# Fitting a minibinder to a GAF domain-containing protein

The surface covered here is mostly helical, with acidic side chains alongside hydrophobic ones and a short strand and loops at its edge. It belongs to a GAF domain-containing protein from Enterobacteriaceae, and the binder is a 66-residue minibinder with three helices. Every structure below, and every gain, loss or tie, is a computational estimate rather than a measurement.

Target: MKRETWNVPHQAQGVTFASIYRRKKAMLTLGQAALEDAWEYMAPRECALLILDETACILSRNGDPQTLQQLSVLGFNDGTYCAEGIIGTCALSLAAISGQAVKTMADQHFKQALWNWAFCATPLFDSKGRLTGTIALACPVEQTTAADLPLTLAIAREVGTFTADGQFAR

Starting binder: MTPEQRRQVLKAFRELGLRPVMERFMARVVREVERRGIDSPEDARRLVAEAWEEMKREMIEWVKSQ

Co-folded model of the target and the binder:
């Protein structure tokens, strides 16, 4: 894998994507609402909000239309696999690998194509502690702020609260 | 939060108007990041956990007032 080359990442399509999406429907129902709420708060911020499954496959996107278009040009669409072996070092896969919230920006990314970007990502877990997906925020690197990772964590708290088997019930 | 309170909160998030509470939660997170100078994931997690507990209390009180 070379830093200066960029190929559009592999993308699950058709029946394959539909199968992944259906398997994660419960998480997506609440996750998509959470992304919509977050975007209404953040707009007109130049950013995109993403939901990925446990293999770092993008399931859903929301946010600034121009930022989403820029991501589409790179190949980051619904169904796109963002594993480290495919796109190099990036928060989009590292959050799941590390089990922790991660921010990567600029030349922290292996691929030069991602050097104009910042990504914040945090894993989602079910009530048994198993990884179920990832919540992420992407933006042009010059637009990122110190609040981006905390905001990503806040969105994940909303999703986790309402998908957990009563982890908040005492 | 009882199972019934949880169901009511979930409905309210999607349909009835807990969006202002969520907006306050996010605004508080942004404000506290700036005030405290949060610059690490660990400090970010602690801040979000504290803010979430307060918002959880607000949501429960809102449900009780319905």
């Amino acid at each position: 894998m070379k830093r200066e080359t960029w190929n559009v990442p592999h993308q699950a399509q058709g029946v394959t994507f539909a199968s992944i999406y259906r398997r994660k429907k419960a998480m997506l129902t609440l996750g998509q609402a959470a992304l919509e709420d977050a975007w209404e708060y953040m707009a007109p911020r130049e950013c995109a909000l993403l939901i990925l499954d446990e293999t770092a496959c993008i399931l859903s996107r929301n946010g600034d239309p121009q930022t989403l278009q820029q991501l589409s040009v790179l190949g980051f669409n619904d169904g796109t696999y963002c594993a480290e072996g495919i796109i190099g070092t990036c928060a989009l896969s590292l959050a799941a690998i590390s089990g922790q919230a991660v921010k990567t920006m600029a030349d922290q990314h292996f691929k030069q194509a991602l050097w104009n970007w910042a990504f914040c990502a945090t894993p989602l877990f079910d009530s048994k502690g198993r990884l179920t997906g990832t919540i992420a925020l992407a933006c042009p690197v010059e637009q990122t702020t110190a609040a981006d990772l905390p905001l990503t964590l806040a969105i994940a708290r909303e999703v986790g609260t309402f998908t957990a088997d009563g982890q908040f019930a005492r | 939060m009882t199972p019934e309170q949880r169901r009511q909160v979930l409905k309210a998030f999607r349909e009835l108007g807990l969006r202002p509470v969520m907006e306050r939660f996010m605004a508080r997170v942004v404000r506290e990041v700036e005030r405290r100078g949060i610059d690490s994931p660990e400090d970010a997690r602690r801040l979000v956990a504290e803010a979430w507990e307060e918002m959880k209390r607000e949501m429960i009180e809102w449900v009780k007032s319905q």

Each mutant is made from the best design so far, the incumbent, and compared with it. Mutated residues are always the binder's, and the residues they touch are the target's.

## 1. A27T

Problem: A27, in helix 2, rests against target Y41. What does the larger threonine do?

Solution: The calculation is indifferent, and the incumbent stays. T27 only grazes Y41, so its extra atoms seem to add nothing.

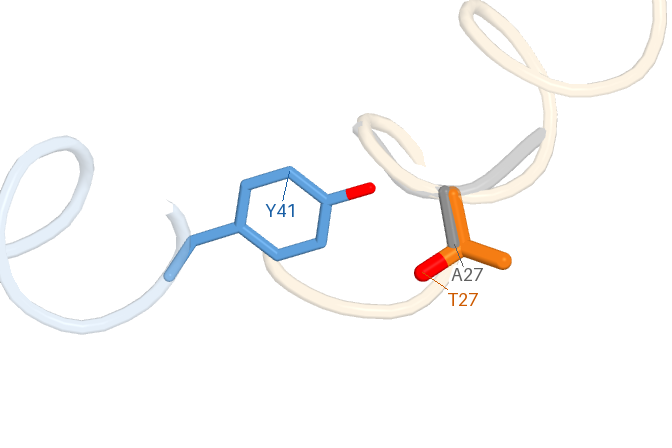
A27T beside target Y41, with the old side chain gray, the new one orange and target residues blue. Dashes in these pictures mark polar contacts in a single prediction; some don't hold up in repeat predictions, and the text doesn't count them.

## 2. R6P/P41E

Problem: R6, in helix 1, hydrogen-bonds to the F162 backbone, while P41, in helix 3, touches L149. How does R6P/P41E fare?

Solution: Strongly favored by the calculation, it becomes the incumbent. P6 packs against F162; E41 keeps L149 and reaches A101, hydrogen-bonding to its backbone. Binder R14 also gains A33. The broader contact may explain the gain, but neither mutation can be credited alone.

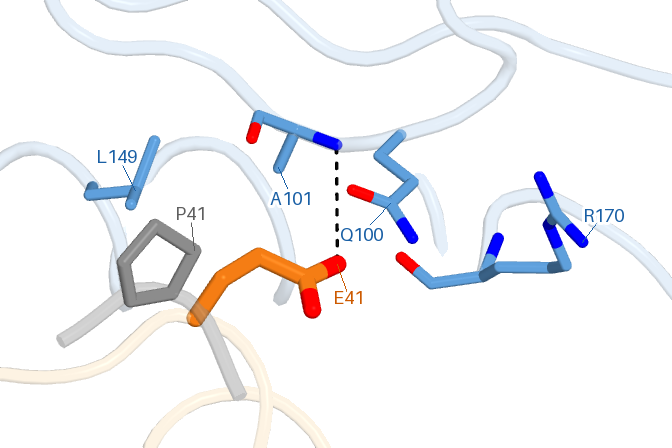
P41E with target Q100, A101, L149 and R170.

## 3. R45Y

Problem: R45, in helix 3, lies against L153 and R170. How does an aromatic ring compare?

Solution: The calculation strongly disfavors it. Y45 keeps L153 and hydrogen-bonds to the A101 backbone, but loses R170, while binder E41 loses A101. The ring may simply displace its neighbor.

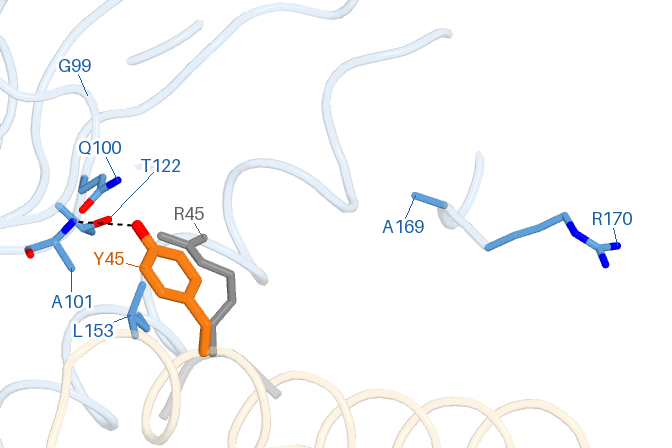
R45Y with target A101, L153 and R170.

## 4. V30L

Problem: V30, in helix 2, contacts Y41, A147 and L151. What happens with leucine?

Solution: V30L is strongly disfavored. The binder shifts, L30 misses A147, and binder M26 leaves D37 and A38. The space probably suits a shorter side chain.

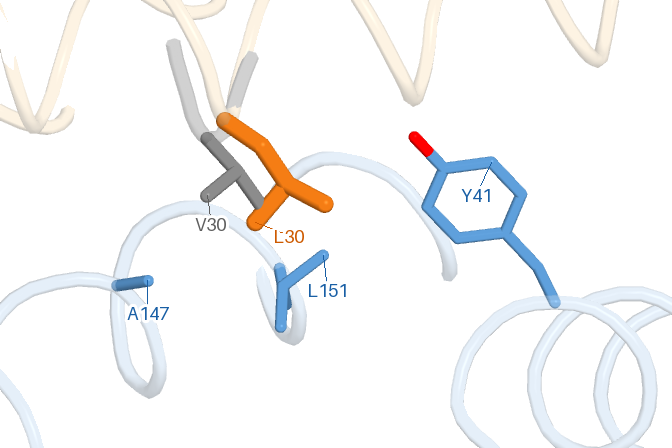
V30L with target Y41, A147 and L151.

## 5. V29P/E41N

Problem: V29, in helix 2, touches P150, and E41 contacts A101 and L149. What follows from V29P/E41N?

Solution: This pair is heavily disfavored. In a shifted pose, P29 has no stable partner, and N41 moves to V102 and the K103 backbone. Proline may distort the helix, though the effects are not separated.

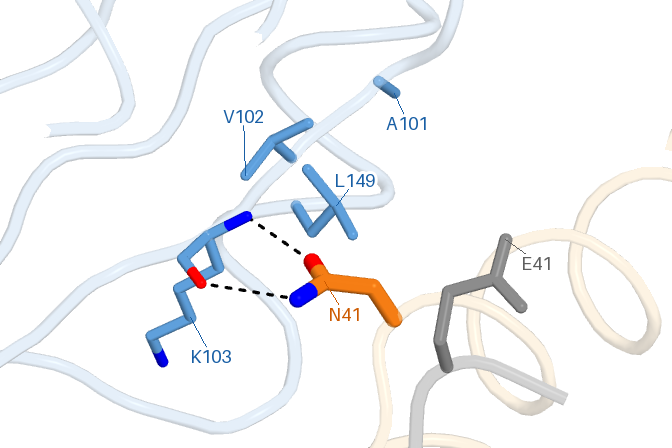
E41N with target A101, V102, K103 and L149, the old binder laid onto the new pose.

## 6. V48I/A49L

Problem: In helix 3, V48 sits against P150, L153, A154 and R157, while A49 brushes R157. What does enlarging both do?

Solution: The calculation strongly disfavors the mutant and cannot place it confidently. Crowding is plausible, from either mutation or both.

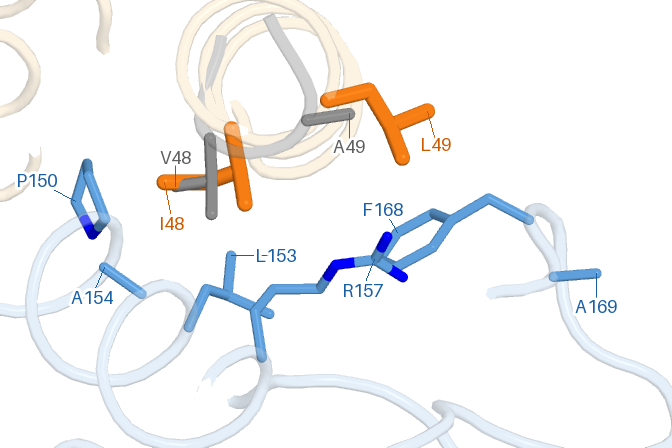
V48I/A49L with target P150, L153, A154 and R157.

## 7. P6T/R45V

Problem: P6 touches F162, and R45 touches L153 and R170. How do two β-branched replacements fare?

Solution: They are disfavored by a wide margin. T6 moves to target T29 and L30, and V45 retains only L153. Lost contact with F162 or R170 could contribute.

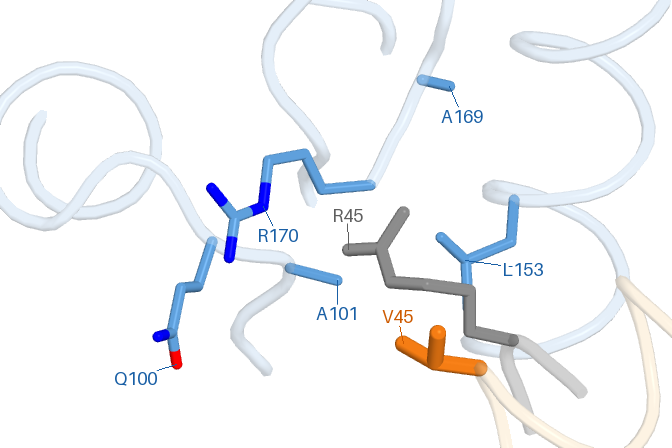
R45V with target A101, L153 and R170.

## 8. R7H/R14W

Problem: In helix 1, R7 skims F162, while R14 contacts A33 and forms a salt bridge with D37. What about R7H/R14W?

Solution: The calculation strongly disfavors it. H7 touches target T29; W14 contacts F162 and hydrogen-bonds to D37, without the charge pairing. Binder M26, V30 and R45 also lose contacts, so the cause is unresolved.

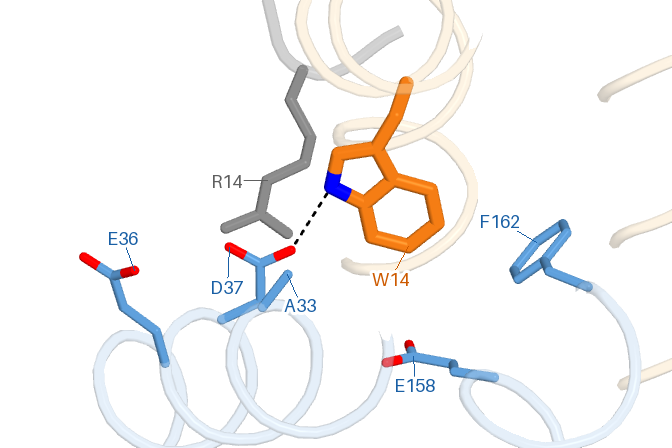
R14W with target A33, D37 and F162.

## 9. P6I

Problem: P6 packs against F162. How does isoleucine, also nonpolar, compare?

Solution: P6I is disfavored. I6 hardly reaches F162, and binder E41, V48 and W52 lose contacts. Hydrophobicity alone seems insufficient here.

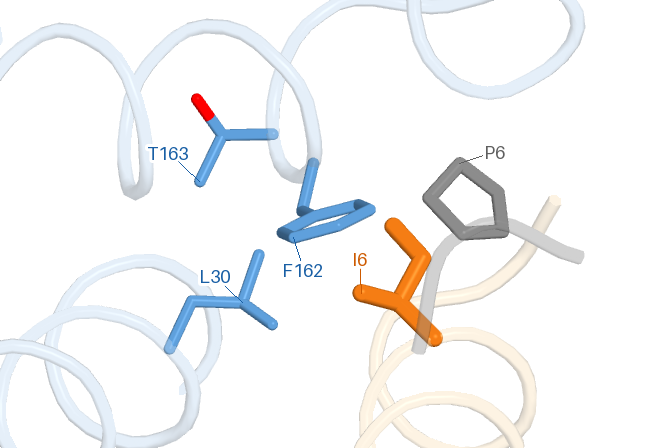
P6I with target L30, F162 and T163.

## 10. V30D

Problem: V30 lies among Y41, A147 and L151. What does aspartate, similar in size, do?

Solution: It is strongly disfavored, with no reliable pose. Burying a charge among these largely nonpolar groups is probably costly.

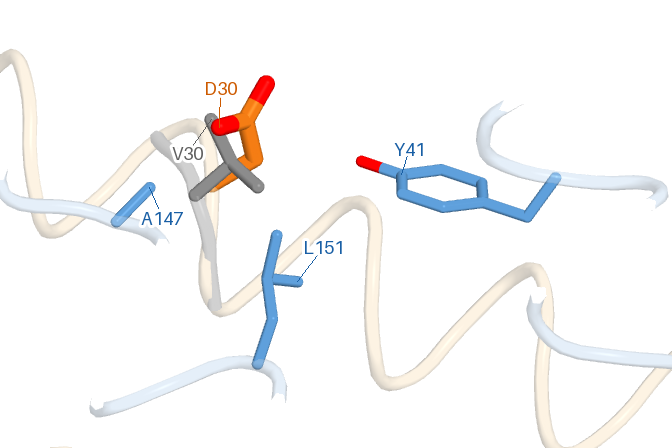
V30D with target Y41, A147 and L151.

## 11. A27L

Problem: A27 touches Y41. How does leucine fare against that ring?

Solution: The calculation heavily disfavors it. L27 makes no lasting contact, and binder R14 and M26 lose A33 and D37, respectively. Since threonine is tolerated, the position may have a size limit.

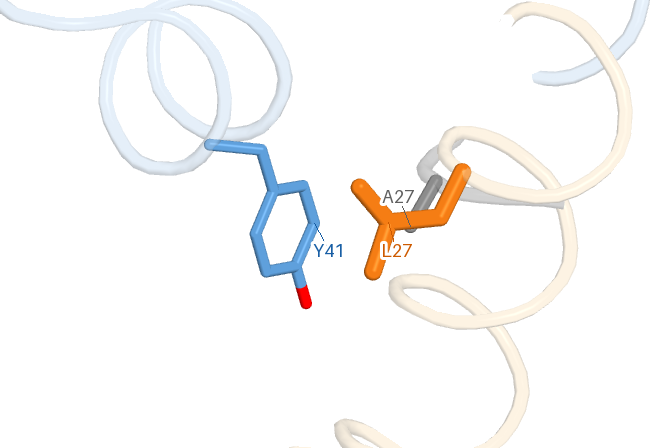
A27L beside target Y41.

## 12. M26I

Problem: M26, in helix 2, reaches D37, A38 and Y41. What happens with isoleucine?

Solution: M26I is strongly disfavored, and its placement is uncertain. Branching near the backbone, with less reach, may fit this site poorly.

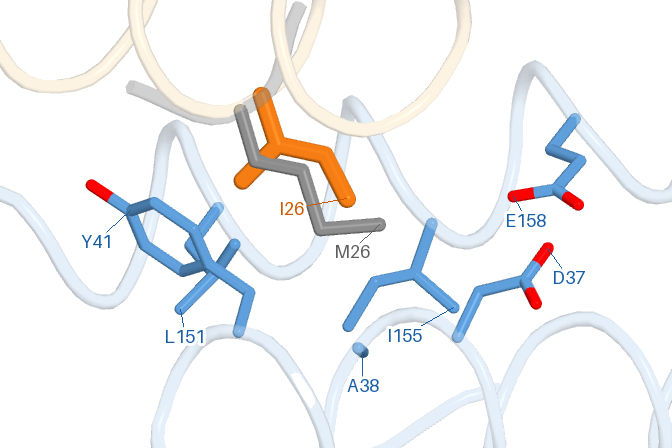
M26I with target D37, A38 and Y41.

## 13. M26F

Problem: With M26 still against D37, A38 and Y41, how does phenylalanine compare?

Solution: The calculation favors M26F, making it the incumbent. F26 keeps those partners and adds A154 and I155. The ring likely fills the space between the target helices better than methionine or isoleucine, outweighing the loss of binder E41's hydrogen bond.

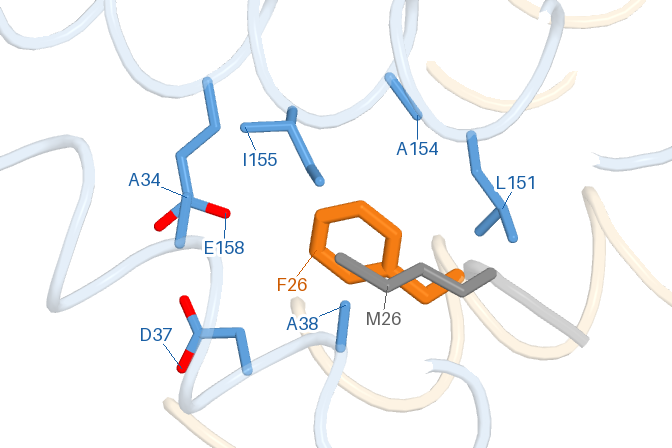
M26F with target D37, A38, A154 and I155.

## 14. E23Q

Problem: E23, in helix 2, touches the likewise acidic D37. What does removing its charge do?

Solution: The effect is neutral, so the incumbent remains. Q23 still touches D37, suggesting that any repulsion matters little.

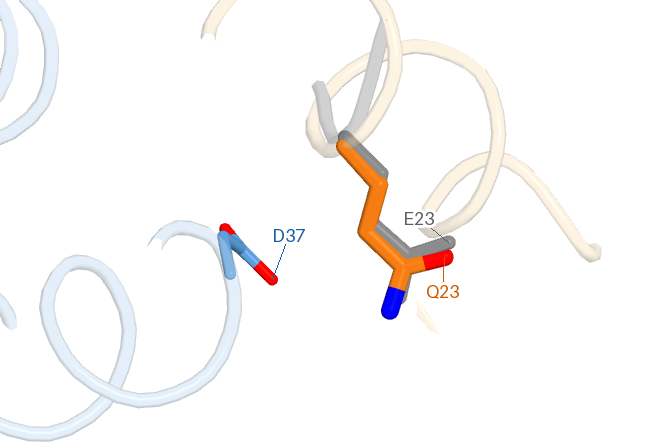
E23Q beside target D37.

## 15. M22H/R45H

Problem: M22, in helix 2, contacts D37 and E158, and R45 now touches R170. How do two histidines fare?

Solution: They are disfavored by the calculation. H22 hydrogen-bonds to both acids and H45 meets L153, but the pose moves and binder R19 loses its salt bridge to D37. The new bonds may not repay that loss.

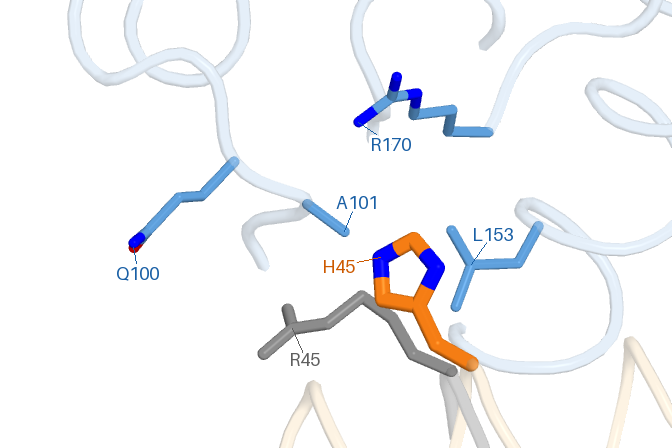
R45H with target A101, L153 and R170.

## 16. L10F/R14H

Problem: L10, in helix 1, touches F162, while R14 now pairs with D37 and E158. What does L10F/R14H do?

Solution: The calculation sees little difference, and the incumbent stands. F10 spreads across A33, E158 and F162, while H14 only brushes E158. Added packing may offset the lost salt bridges.

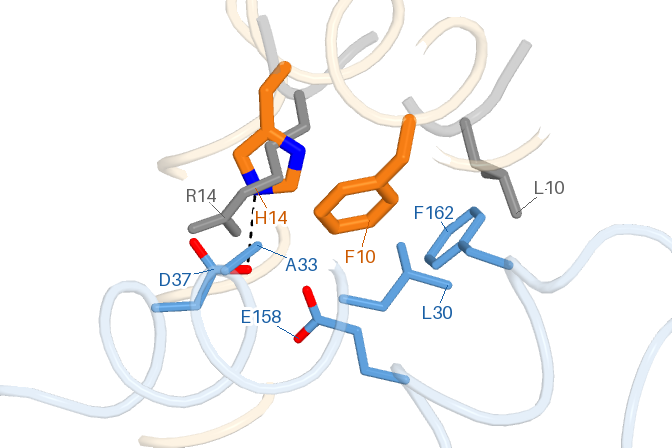
L10F/R14H with target A33, D37, E158 and F162, the old binder laid onto the new pose.

## 17. L18R

Problem: L18, in helix 2, has no consistent target partner. What happens with arginine?

Solution: L18R is favored and becomes the incumbent. R18 forms salt bridges with D37 and E158 and lies against F162. The pose shifts, bringing binder V9 and L10 onto F168. A long, positive side chain probably suits these neighboring acids.

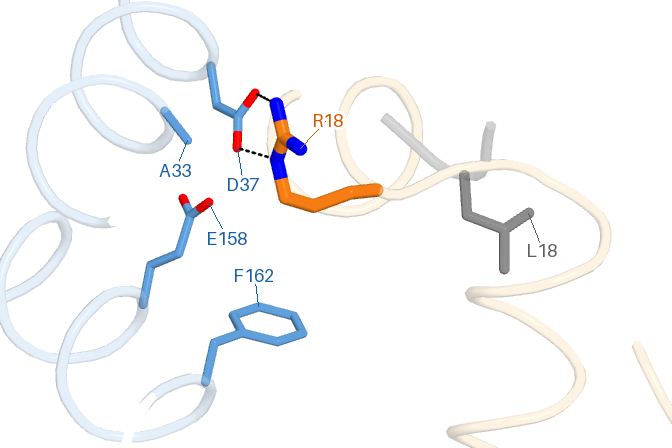
L18R with target D37, E158 and F162.

## 18. P6R

Problem: P6 now rests on F168. What does restoring arginine do?

Solution: The result is about even, leaving the incumbent in place. R6 skims F168 and A169, while binder M1 gains F168. Proline appears dispensable in this pose.

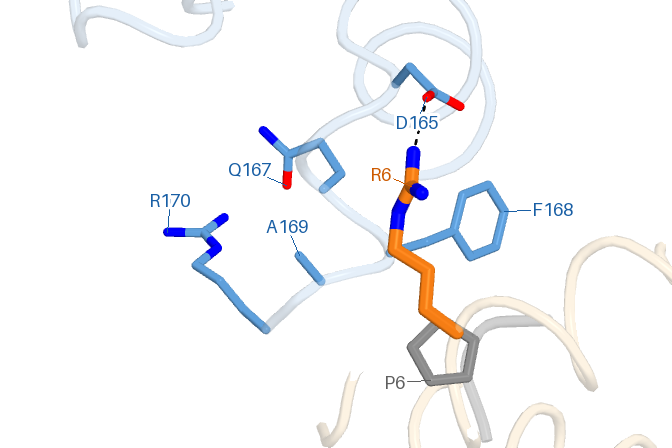
P6R with target F168 and A169.

## What this target wants

The best design carries R6P/L18R/M26F/P41E. The calculation strongly favors it over the start and predicts its interface confidently.

Final binder: MTPEQPRQVLKAFRELGRRPVMERFFARVVREVERRGIDSEEDARRLVAEAWEEMKREMIEWVKSQ

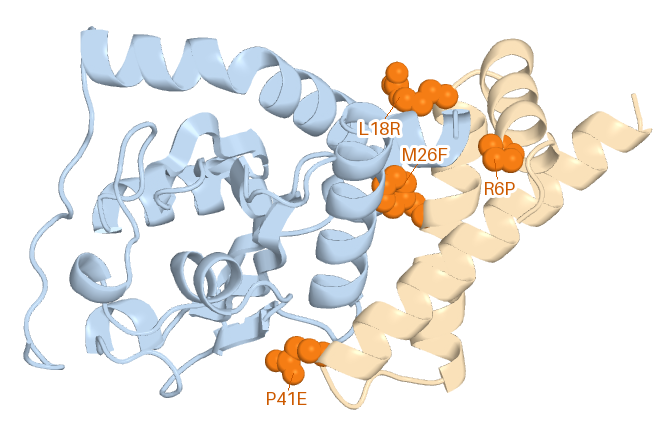
The final complex, with the target pale blue, the binder pale orange and side chains that differ from the start as orange spheres.

The predictions favor a hydrophobic center: binder F26 fills the space beside target A38, Y41, A154 and I155, with a small residue at binder position 27 and valine at 30. Binder V29, V33, A44 and V48 cover target P150 and its neighbors, while V9, L10, F13 and W52 gather around target F168.

At the acidic patch they favor positive charge, with binder R18 pairing with target D37 and E158, and R19 with E36 and D37. Binder E41 lies against target L149, although its benefit is never isolated. Arginine is preferred at binder position 45, where every mutant that replaces it is disfavored.

The predictions argue against isoleucine at binder positions 6 and 26, leucine at 27, and leucine or aspartate at 30. Combined mutations also suggest caution with proline within helix 2 and with extra bulk at 48 and 49.